Client: The target is a phage tail assembly chaperone from unclassified Roseateles, possibly just one domain: MNKDQAPPIAFILGAALMNFTWTVNVPVPGQDQYQFAKLPLEFVQVDQAQLDKFRGIGLAEGEALPSDADIVRRVVVGWPDLKNAAGEPVPFSPEALEQLMLAPIVRSAIVATYMAAMSGGAARKNG

The starting antibody Fv, with each chain numbered sequentially: VH: EVQLVESGGGLVQPGGSLRLSCAASGFIFGLSEYHWVRQAPGKGLEWVGALDITGLKGYNSNLKSRFTISRDTSKNTVYLQMNSLRAEDTAVYYCARQDQAYRGNSFDYWGQGTLVTVSS VL: DIQMTQSPSSLSASVGDRVTITCRASESVGSFFSWYQQKPGKAPKLLIYNANNLESGVPSRFSGSGSGTDFTLTISSLQPEDFATYYCKQEYYDPITFGQGTKVEIK

Backbone model:
Amino acid sequence: MNKDQAPPIAFILGAALMNFTWTVNVPVPGQDQYQFAKLPLEFVQVDQAQLDKFRGIGLAEGEALPSDADIVRRVVVGWPDLKNAAGEPVPFSPEALEQLMLAPIVRSAIVATYMAAMSGGAARKNG
Amino acid sequence: EVQLVESGGGLVQPGGSLRLSCAASGFIFGLSEYHWVRQAPGKGLEWVGALDITGLKGYNSNLKSRFTISRDTSKNTVYLQMNSLRAEDTAVYYCARQDQAYRGNSFDYWGQGTLVTVSS
Amino acid sequence: DIQMTQSPSSLSASVGDRVTITCRASESVGSFFSWYQQKPGKAPKLLIYNANNLESGVPSRFSGSGSGTDFTLTISSLQPEDFATYYCKQEYYDPITFGQGTKVEIK
């Protein structure tokens, strides 16, 4: 049970869904295997139609499948604790987000975590 | 109530294999990260490896060729497959949970542990 | 690998004493850091998460401080049930690593 106990939140039809902050395990190449670093990110929730489009469902005629980068830009709105090499805080900005995404493996890790969160923990492929 | 219950430990000869199980209950299985941690008799804690909510697996580099973590979501169970066992693998093996939420990045629940003894 | 070094390795103290245990990380781990208590024959128990947050059900005499590389666990007034081994852990970067432990014994 999570120790940060707030009162249960009643579902309210039509209200904006709450943002959530989850930690992404980001692969970093090591000597003989990938190692993983923690990257907490703040995410927005999207409605089912948009989530379907991330999976290629319900695209309009001529509409391209969103890339991993497109998904990250759409759903990541902040981070509580990102530091640069000098140990200094990096405030969230669209420019900083683009810097974070320079490595394709980082984009993929973020998308995988987001899609797992939005599915309630169900296996992404048949289990 | 959150529970983690390890099983599958026992006595095994060097070169043998064992599969440990960690049965989870009292929370949403797929929204947690699972870690195996071992403790040799009289020694400190050593991280063995982890499996996260996306299916990514990480291992202590000394163990990666011999140990494999997997899960069965239909049984709410995480496994540790240990092959080519050595005397230095003798330890109590714990399963620990980490919630993926930012505020839960620590090992907030641990099982009781299961003893693995590797002896000729 | 991020090495975690605890000090002291052991200490003897009396009930009511203030106890301080330190842990130094070989690289910055930010606030991805936790403290655990372990009694003989038992699994570790989480005391402090995110460097300085008290876990629910843990007595308020326990506190944690620090960030980056230098961390401290303090027990303000040692009680009989606090005689145990204490471990720090970094959770920032694989492999997850623990300090070697600090055994707190009755003087």
């Amino acid at each position: 049970m999570n120790k940060d106990q707030a009162p249960p939140i009643a579902f309210i039809l039509g209200a904006a869904l709450m943002n959530f902050t989850w930690t992404v395990n980001v692969p970093v190449p090591g000597q003989d295997q990938y190692q993983f670093a923690k990257l907490p990110l703040e995410f927005v929730q999207v409605d089912q139609a948009q989530l379907d489009k991330f999976r290629g469902i319900g695209l309009a005629e001529g509409e391209a499948l969103p890339s991993d980068a497109d998904i990250v830009r759409r759903v990541v709105v902040g981070w509580p604790d990102l530091k640069n090499a000098a140990g200094e805080p990096v405030p969230f900005s669209p420019e900083a987000l683009e810097q974070l995404m320079l490595a394709p493996i980082v984009r993929s890790a973020i998308v995988a975590t987001y899609m797992a969160a939005m599915s309630g923990g169900a296996a992404r492929k048949n289990g | 109530e959150v529970q983690l219950v390890e099983s599958g430990g026992g006595l095994v000869q060097p070169g043998g294999s064992l599969r440990l199980s960690c049965a989870a209950s009292g929370f949403i299985f797929g929204l947690s990260e699972y870690h195996w941690v071992r403790q040799a008799p009289g020694k400190g804690l050593e991280w063995v490896g982890a499996l996260d909510i996306t299916g990514l697996k990480g291992y202590n580099s000394n163990l990666k060729s011999r140990f494999t973590i997997s899960r069965d979501t239909s049984k709410n169970t995480v496994y540790l497959q240990m092959n080519s066992l050595r005397a230095e693998d003798t330890a109590v093996y714990y399963c620990a949970r980490q919630d993926q939420a930012y505020r839960g990045n620590s090992f907030d629940y641990w099982g009781q542990g299961t003893l693995v003894t590797v002896s000729s | 690998d991020i090495q975690m070094t605890q000090s002291p390795s052991s200490l003897s103290a009396s009930v009511g004493d203030r106890v301080t245990i330190t842990c130094r990380a070989s690289e910055s781990v930010g606030s991805f850091f936790s403290w655990y208590q372990q009694k003989p024959g038992k699994a570790p128990k989480l005391l402090i998460y995110n460097a300085n947050n008290l876990e629910s059900g843990v007595p308020s005499r326990f506190s944690g401080s620090g960030s980056g590389t230098d961390f401290t666990l303090t027990i303000s007034s040692l009680q009989p049930e606090d005689f145990a081994t204490y471990y720090c852990k970094q959770e920032y970067y694989d492999p997850i690593t623990f300090g070697q432990g600090t055994k707190v014994e009755i003087k």

Consultant: Every structure and binding effect here is predicted rather than measured.

Client: Heavy Y102, in CDR-H3, touches target T21, P40 and P80 and forms a backbone hydrogen bond with T21. What's Y102→G likely to do to binding?

Consultant: Likely diminish it greatly against the starting design, our reference. No reliable binding mode emerges, perhaps because this arrangement relies on the ring lying against the prolines.

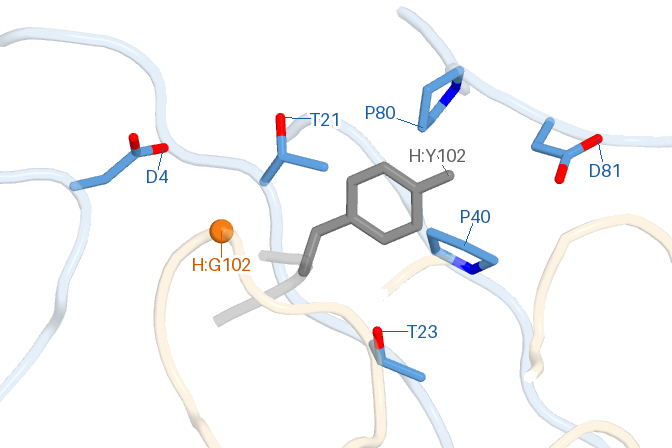
Heavy Y102→G overlaid on the reference pose near target T21, P40 and P80, with the old side chain gray, the new orange and the target blue. Only one of the repeated predictions is pictured each time, with dashes for its possible hydrogen bonds; some don't hold up in repeat predictions, and the text doesn't count them.

Client: Light D94, in CDR-L3, contacts target Q35 and F36 and hydrogen-bonds to both through its backbone. Does D94→E lose or gain affinity?

Consultant: It loses a great deal of predicted affinity, and its placement is uncertain. The charge is unchanged, so the extra length may fit poorly beside this strand.

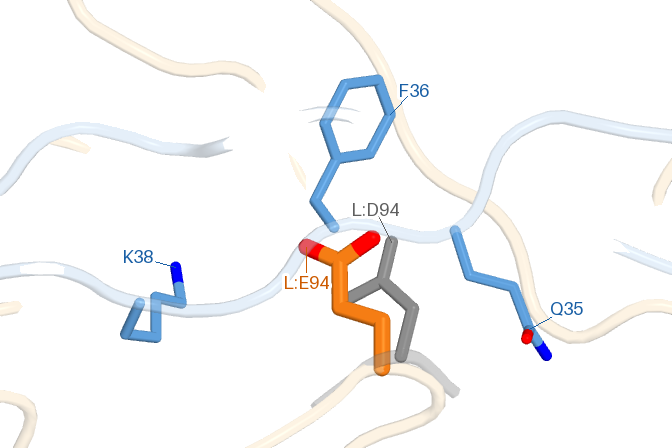
Light D94→E with target Q35, F36 and K38.

Client: Light F32, in CDR-L1, rests against target K38 and P40. Could you check whether F32→D makes a stronger partner?

Consultant: No, a far weaker one is predicted, with no dependable pose. Aspartate could pair with lysine, but probably cannot replace a ring covering proline and the lysine's hydrocarbon stem.

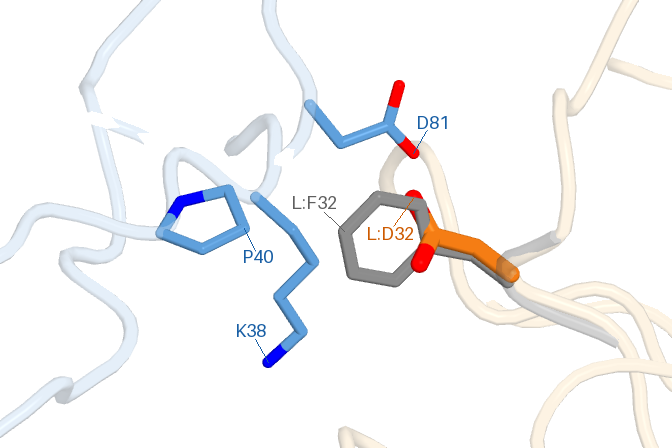
Light F32→D overlaid on the reference pose near target K38 and P40.

Client: Back to heavy Y102, against target T21, P40 and P80. What's Y102→I likely to do?

Consultant: Likely diminish binding sharply. The docking is unresolved, suggesting that branched hydrophobic bulk cannot stand in for the flat ring.

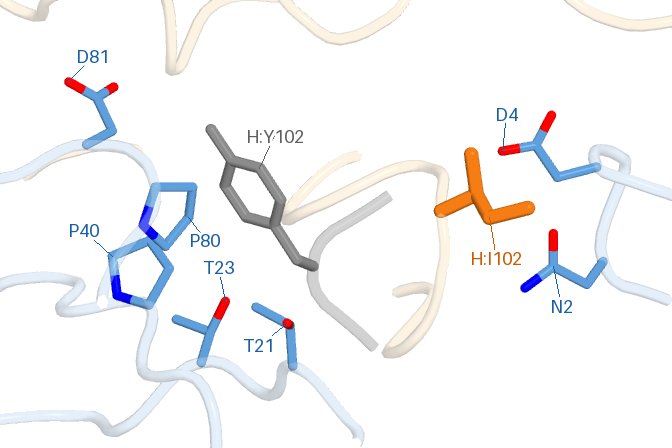
Heavy Y102→I overlaid on the reference pose near target T21, P40 and P80.

Client: Heavy Y59, in CDR-H2, hydrogen-bonds to target Q33 through its backbone. Does Y59→I lose or gain affinity?

Consultant: It loses heavily in the prediction, with no trustworthy pose. Isoleucine could make the same backbone bond, so the contacts don't explain this.

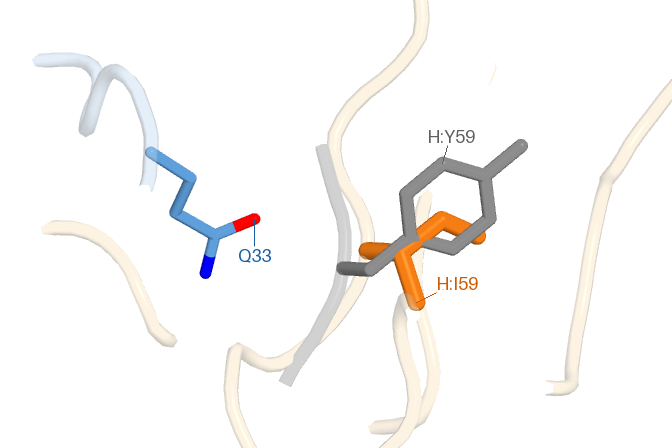
Heavy Y59→I overlaid on the reference pose near target Q33.

Client: Heavy D108, in CDR-H3, has no lasting target contact. Does D108→R make a stronger partner?

Consultant: No, a weaker one is predicted, and its position is unclear. Reversing the charge might disturb the loop itself.

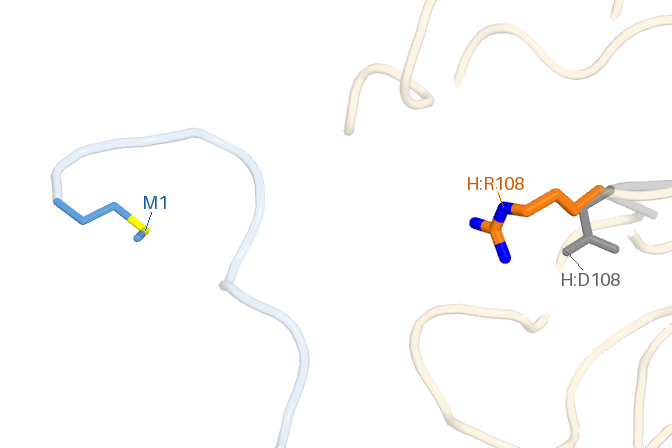
Heavy D108→R with target M1.

Client: What about heavy Y102→K, again replacing the ring beside target T21, P40 and P80?

Consultant: It likely diminishes binding, leaving no well-defined complex. A flexible, charged chain seems a poor match for those prolines.

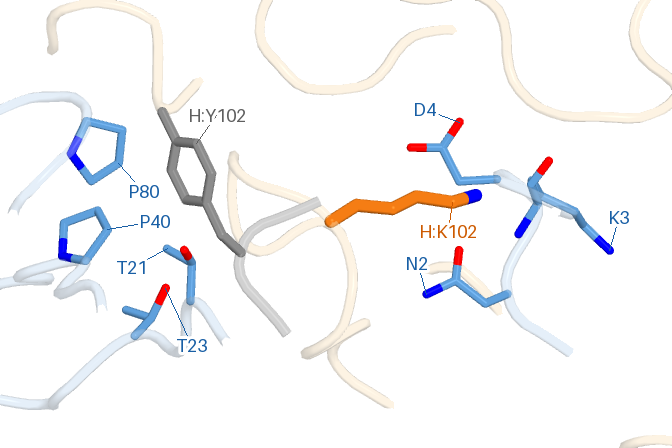
Heavy Y102→K overlaid on the reference pose near target T21, P40 and P80.

Client: Heavy R103, next along the loop, makes no consistent target contact. Does R103→K lose or gain affinity?

Consultant: It loses predicted affinity and has no reliable pose. The charge is preserved, and the contacts offer no explanation.

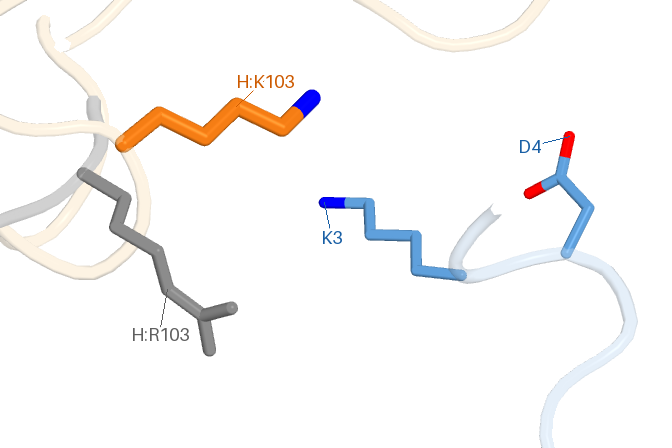
Heavy R103→K with target K3 and D4.

Client: Heavy D52, in CDR-H2, hydrogen-bonds to target N25. Does D52→Y make a stronger partner?

Consultant: Yes, a far stronger one is predicted, and it becomes the reference. Tyrosine lies against target N25 and F36, and light D94 gains a hydrogen bond to the F36 backbone. Covering that aromatic patch apparently outweighs losing the heavy I53 and T54 contacts with target A116 and T113, and the light Y93 hydrogen bond to target Q35.

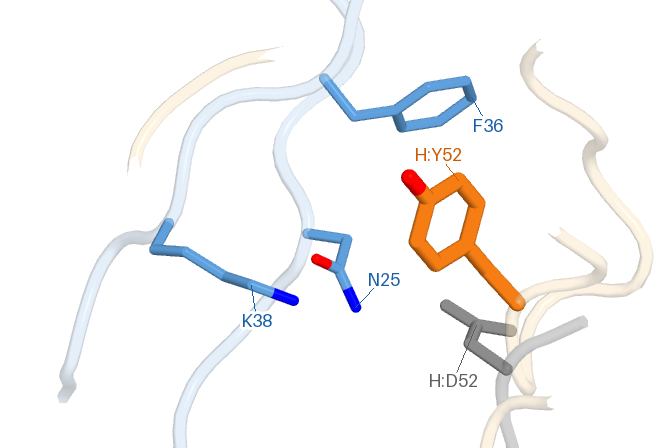
Heavy D52→Y with target N25, F36 and K38.

Client: Heavy N105, in CDR-H3, hydrogen-bonds to target T23. What's N105→D likely to do?

Consultant: Likely diminish binding. Aspartate holds no steady contact, although heavy D108 gains a salt bridge to target K3. The threonine may prefer a neutral amide, which can donate hydrogen bonds as well as accept them.

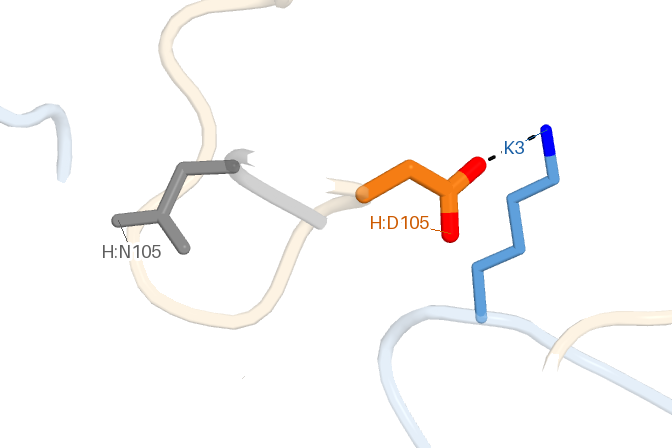
Heavy N105→D near target K3, with the reference binder overlaid on the new pose.

Client: Light F32 now touches target T23, K38 and P40. Does F32→Y lose or gain affinity?

Consultant: Neither gain nor loss is predicted, so the reference stays. Tyrosine keeps only the K38 contact. Given the aspartate result, the ring is probably what counts.

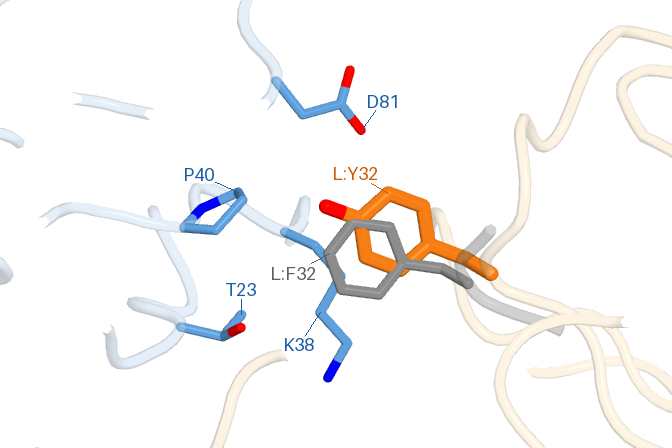
Light F32→Y with target T23, K38 and P40.

Client: Heavy L56, in CDR-H2, sits against target P27 and F36. Does L56→K make a stronger partner?

Consultant: No, a much weaker one is predicted, with no settled pose. Burying a charge against that nonpolar patch is probably costly.

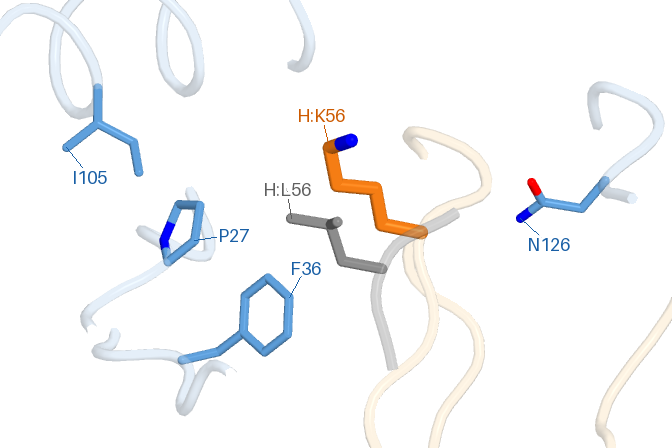
Heavy L56→K with target P27, F36 and I105.

Client: Light Y93, in CDR-L3, spans target V28, Q35, F36 and A37. What's Y93→D likely to do?

Consultant: Likely diminish binding severely, with the docking left in doubt. A short, charged side chain presumably cannot cover this broad, largely hydrophobic surface.

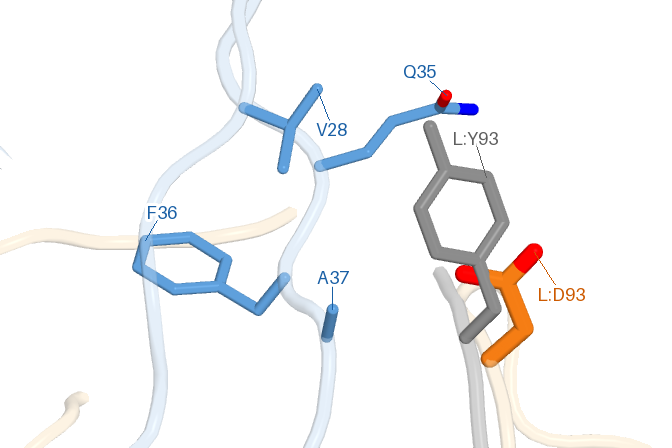
Light Y93→D with target V28, Q35, F36 and A37.

Client: Light D94 still touches and hydrogen-bonds to target Q35 and F36. Does D94→T lose or gain affinity?

Consultant: It gains predicted affinity and becomes the reference, with a shifted pose. Threonine hydrogen-bonds to Q35, rests against F36 and keeps both bonds to the F36 backbone. Unlike the longer glutamate, a compact, neutral side chain that also favors strands seems to suit this spot.

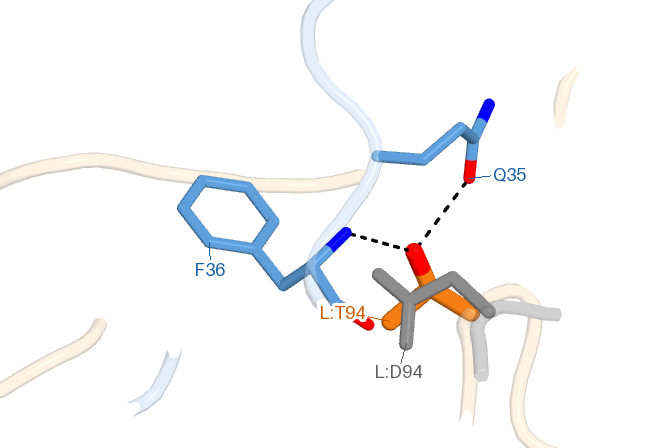
Light D94→T with target Q35 and F36.

Client: Heavy Y59 retains its backbone bond to target Q33. Does Y59→N make a stronger partner?

Consultant: No, an equivalent one is predicted, so the reference stays. That bond survives. Heavy Q100 and Y102 gain backbone bonds to target T23 and T21, while heavy K64 loses touch with target D32 and Q33, perhaps an even trade. The ring appears dispensable here, leaving the isoleucine result unexplained.

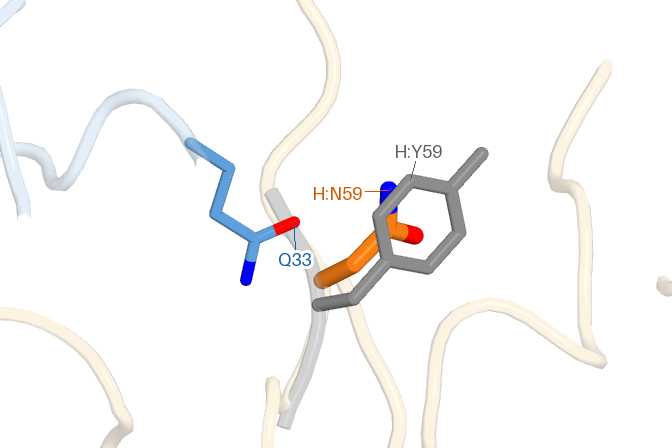
Heavy Y59→N with target Q33.

Client: In the current reference, heavy Y102 touches only target K3. What's Y102→G likely to do here?

Consultant: Likely enhance binding, and this becomes the reference. The glycine backbone hydrogen-bonds to target T21 and T23, heavy Q100 gains bonds to the T23 backbone, and heavy R103 reaches target P40. This same mutation is very costly in the starting design. With the ring already away from the prolines, removing it probably lets the loop settle along the strand.

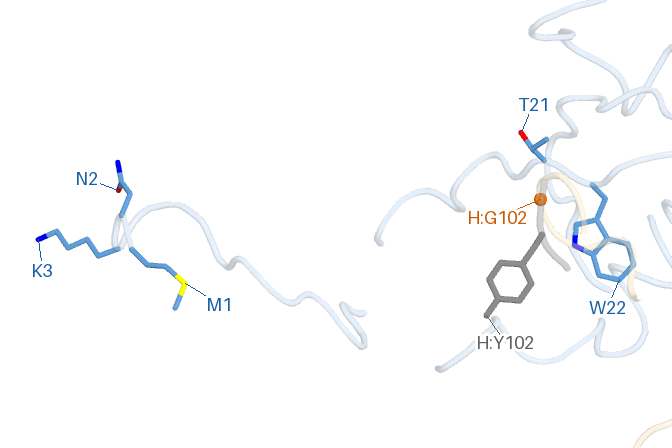
Heavy Y102→G with target K3, T21 and W22.

Client: Heavy G102 now bonds to target T21 and T23. Does G102→S lose or gain affinity?

Consultant: It loses predicted affinity. Serine only grazes target K3, T21 and T23. Heavy L31 gains contact with target W22, but heavy R103 loses target P40 and its salt bridge to target D81. Even a small side chain may obstruct this close backbone pairing.

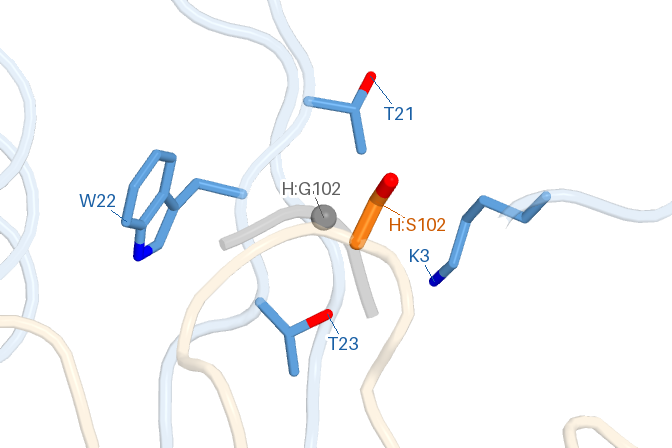
Heavy G102→S with target K3, T21, W22 and T23.

Client: Which design is best overall?

Consultant: The one carrying heavy D52→Y/Y102→G and light D94→T. It has a confidently modelled interface and is predicted to bind far better than the start: VH: EVQLVESGGGLVQPGGSLRLSCAASGFIFGLSEYHWVRQAPGKGLEWVGALYITGLKGYNSNLKSRFTISRDTSKNTVYLQMNSLRAEDTAVYYCARQDQAGRGNSFDYWGQGTLVTVSS VL: DIQMTQSPSSLSASVGDRVTITCRASESVGSFFSWYQQKPGKAPKLLIYNANNLESGVPSRFSGSGSGTDFTLTISSLQPEDFATYYCKQEYYTPITFGQGTKVEIK

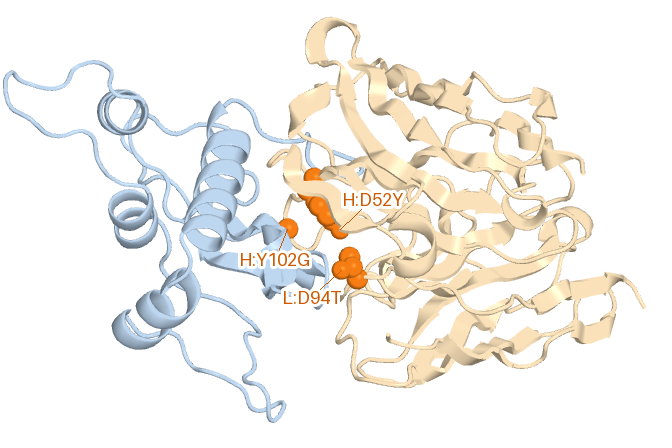
The final complex, with the target pale blue, the binder pale orange and the side chains that differ from the start as orange spheres.

Client: What does this target want from a binder?

Consultant: The predictions favor backbone pairing along two stretches of strand. Heavy Q100 and G102 pair with target T21 and T23, while light Y92 and T94 pair with target K38 and F36. Light 94 does best with compact, neutral threonine. Heavy 102 depends on context, favoring tyrosine while it lies against the prolines and glycine after the other two mutations.

Around those bonds, they favor aromatic or hydrophobic cover: heavy Y52 and L56 at target F36, light Y93 across target V28, Q35 and A37, and a ring at light 32 against target K38. Heavy E33 and R103 supply salt bridges to target K38 and D81, although E33 itself is untested.

They disfavor charges in place of that cover, glutamate at light 94, isoleucine at heavy 59, and serine at heavy 102 once the loop hugs the strand. Heavy R103, N105 and D108 are best kept, even where they show no steady target contact.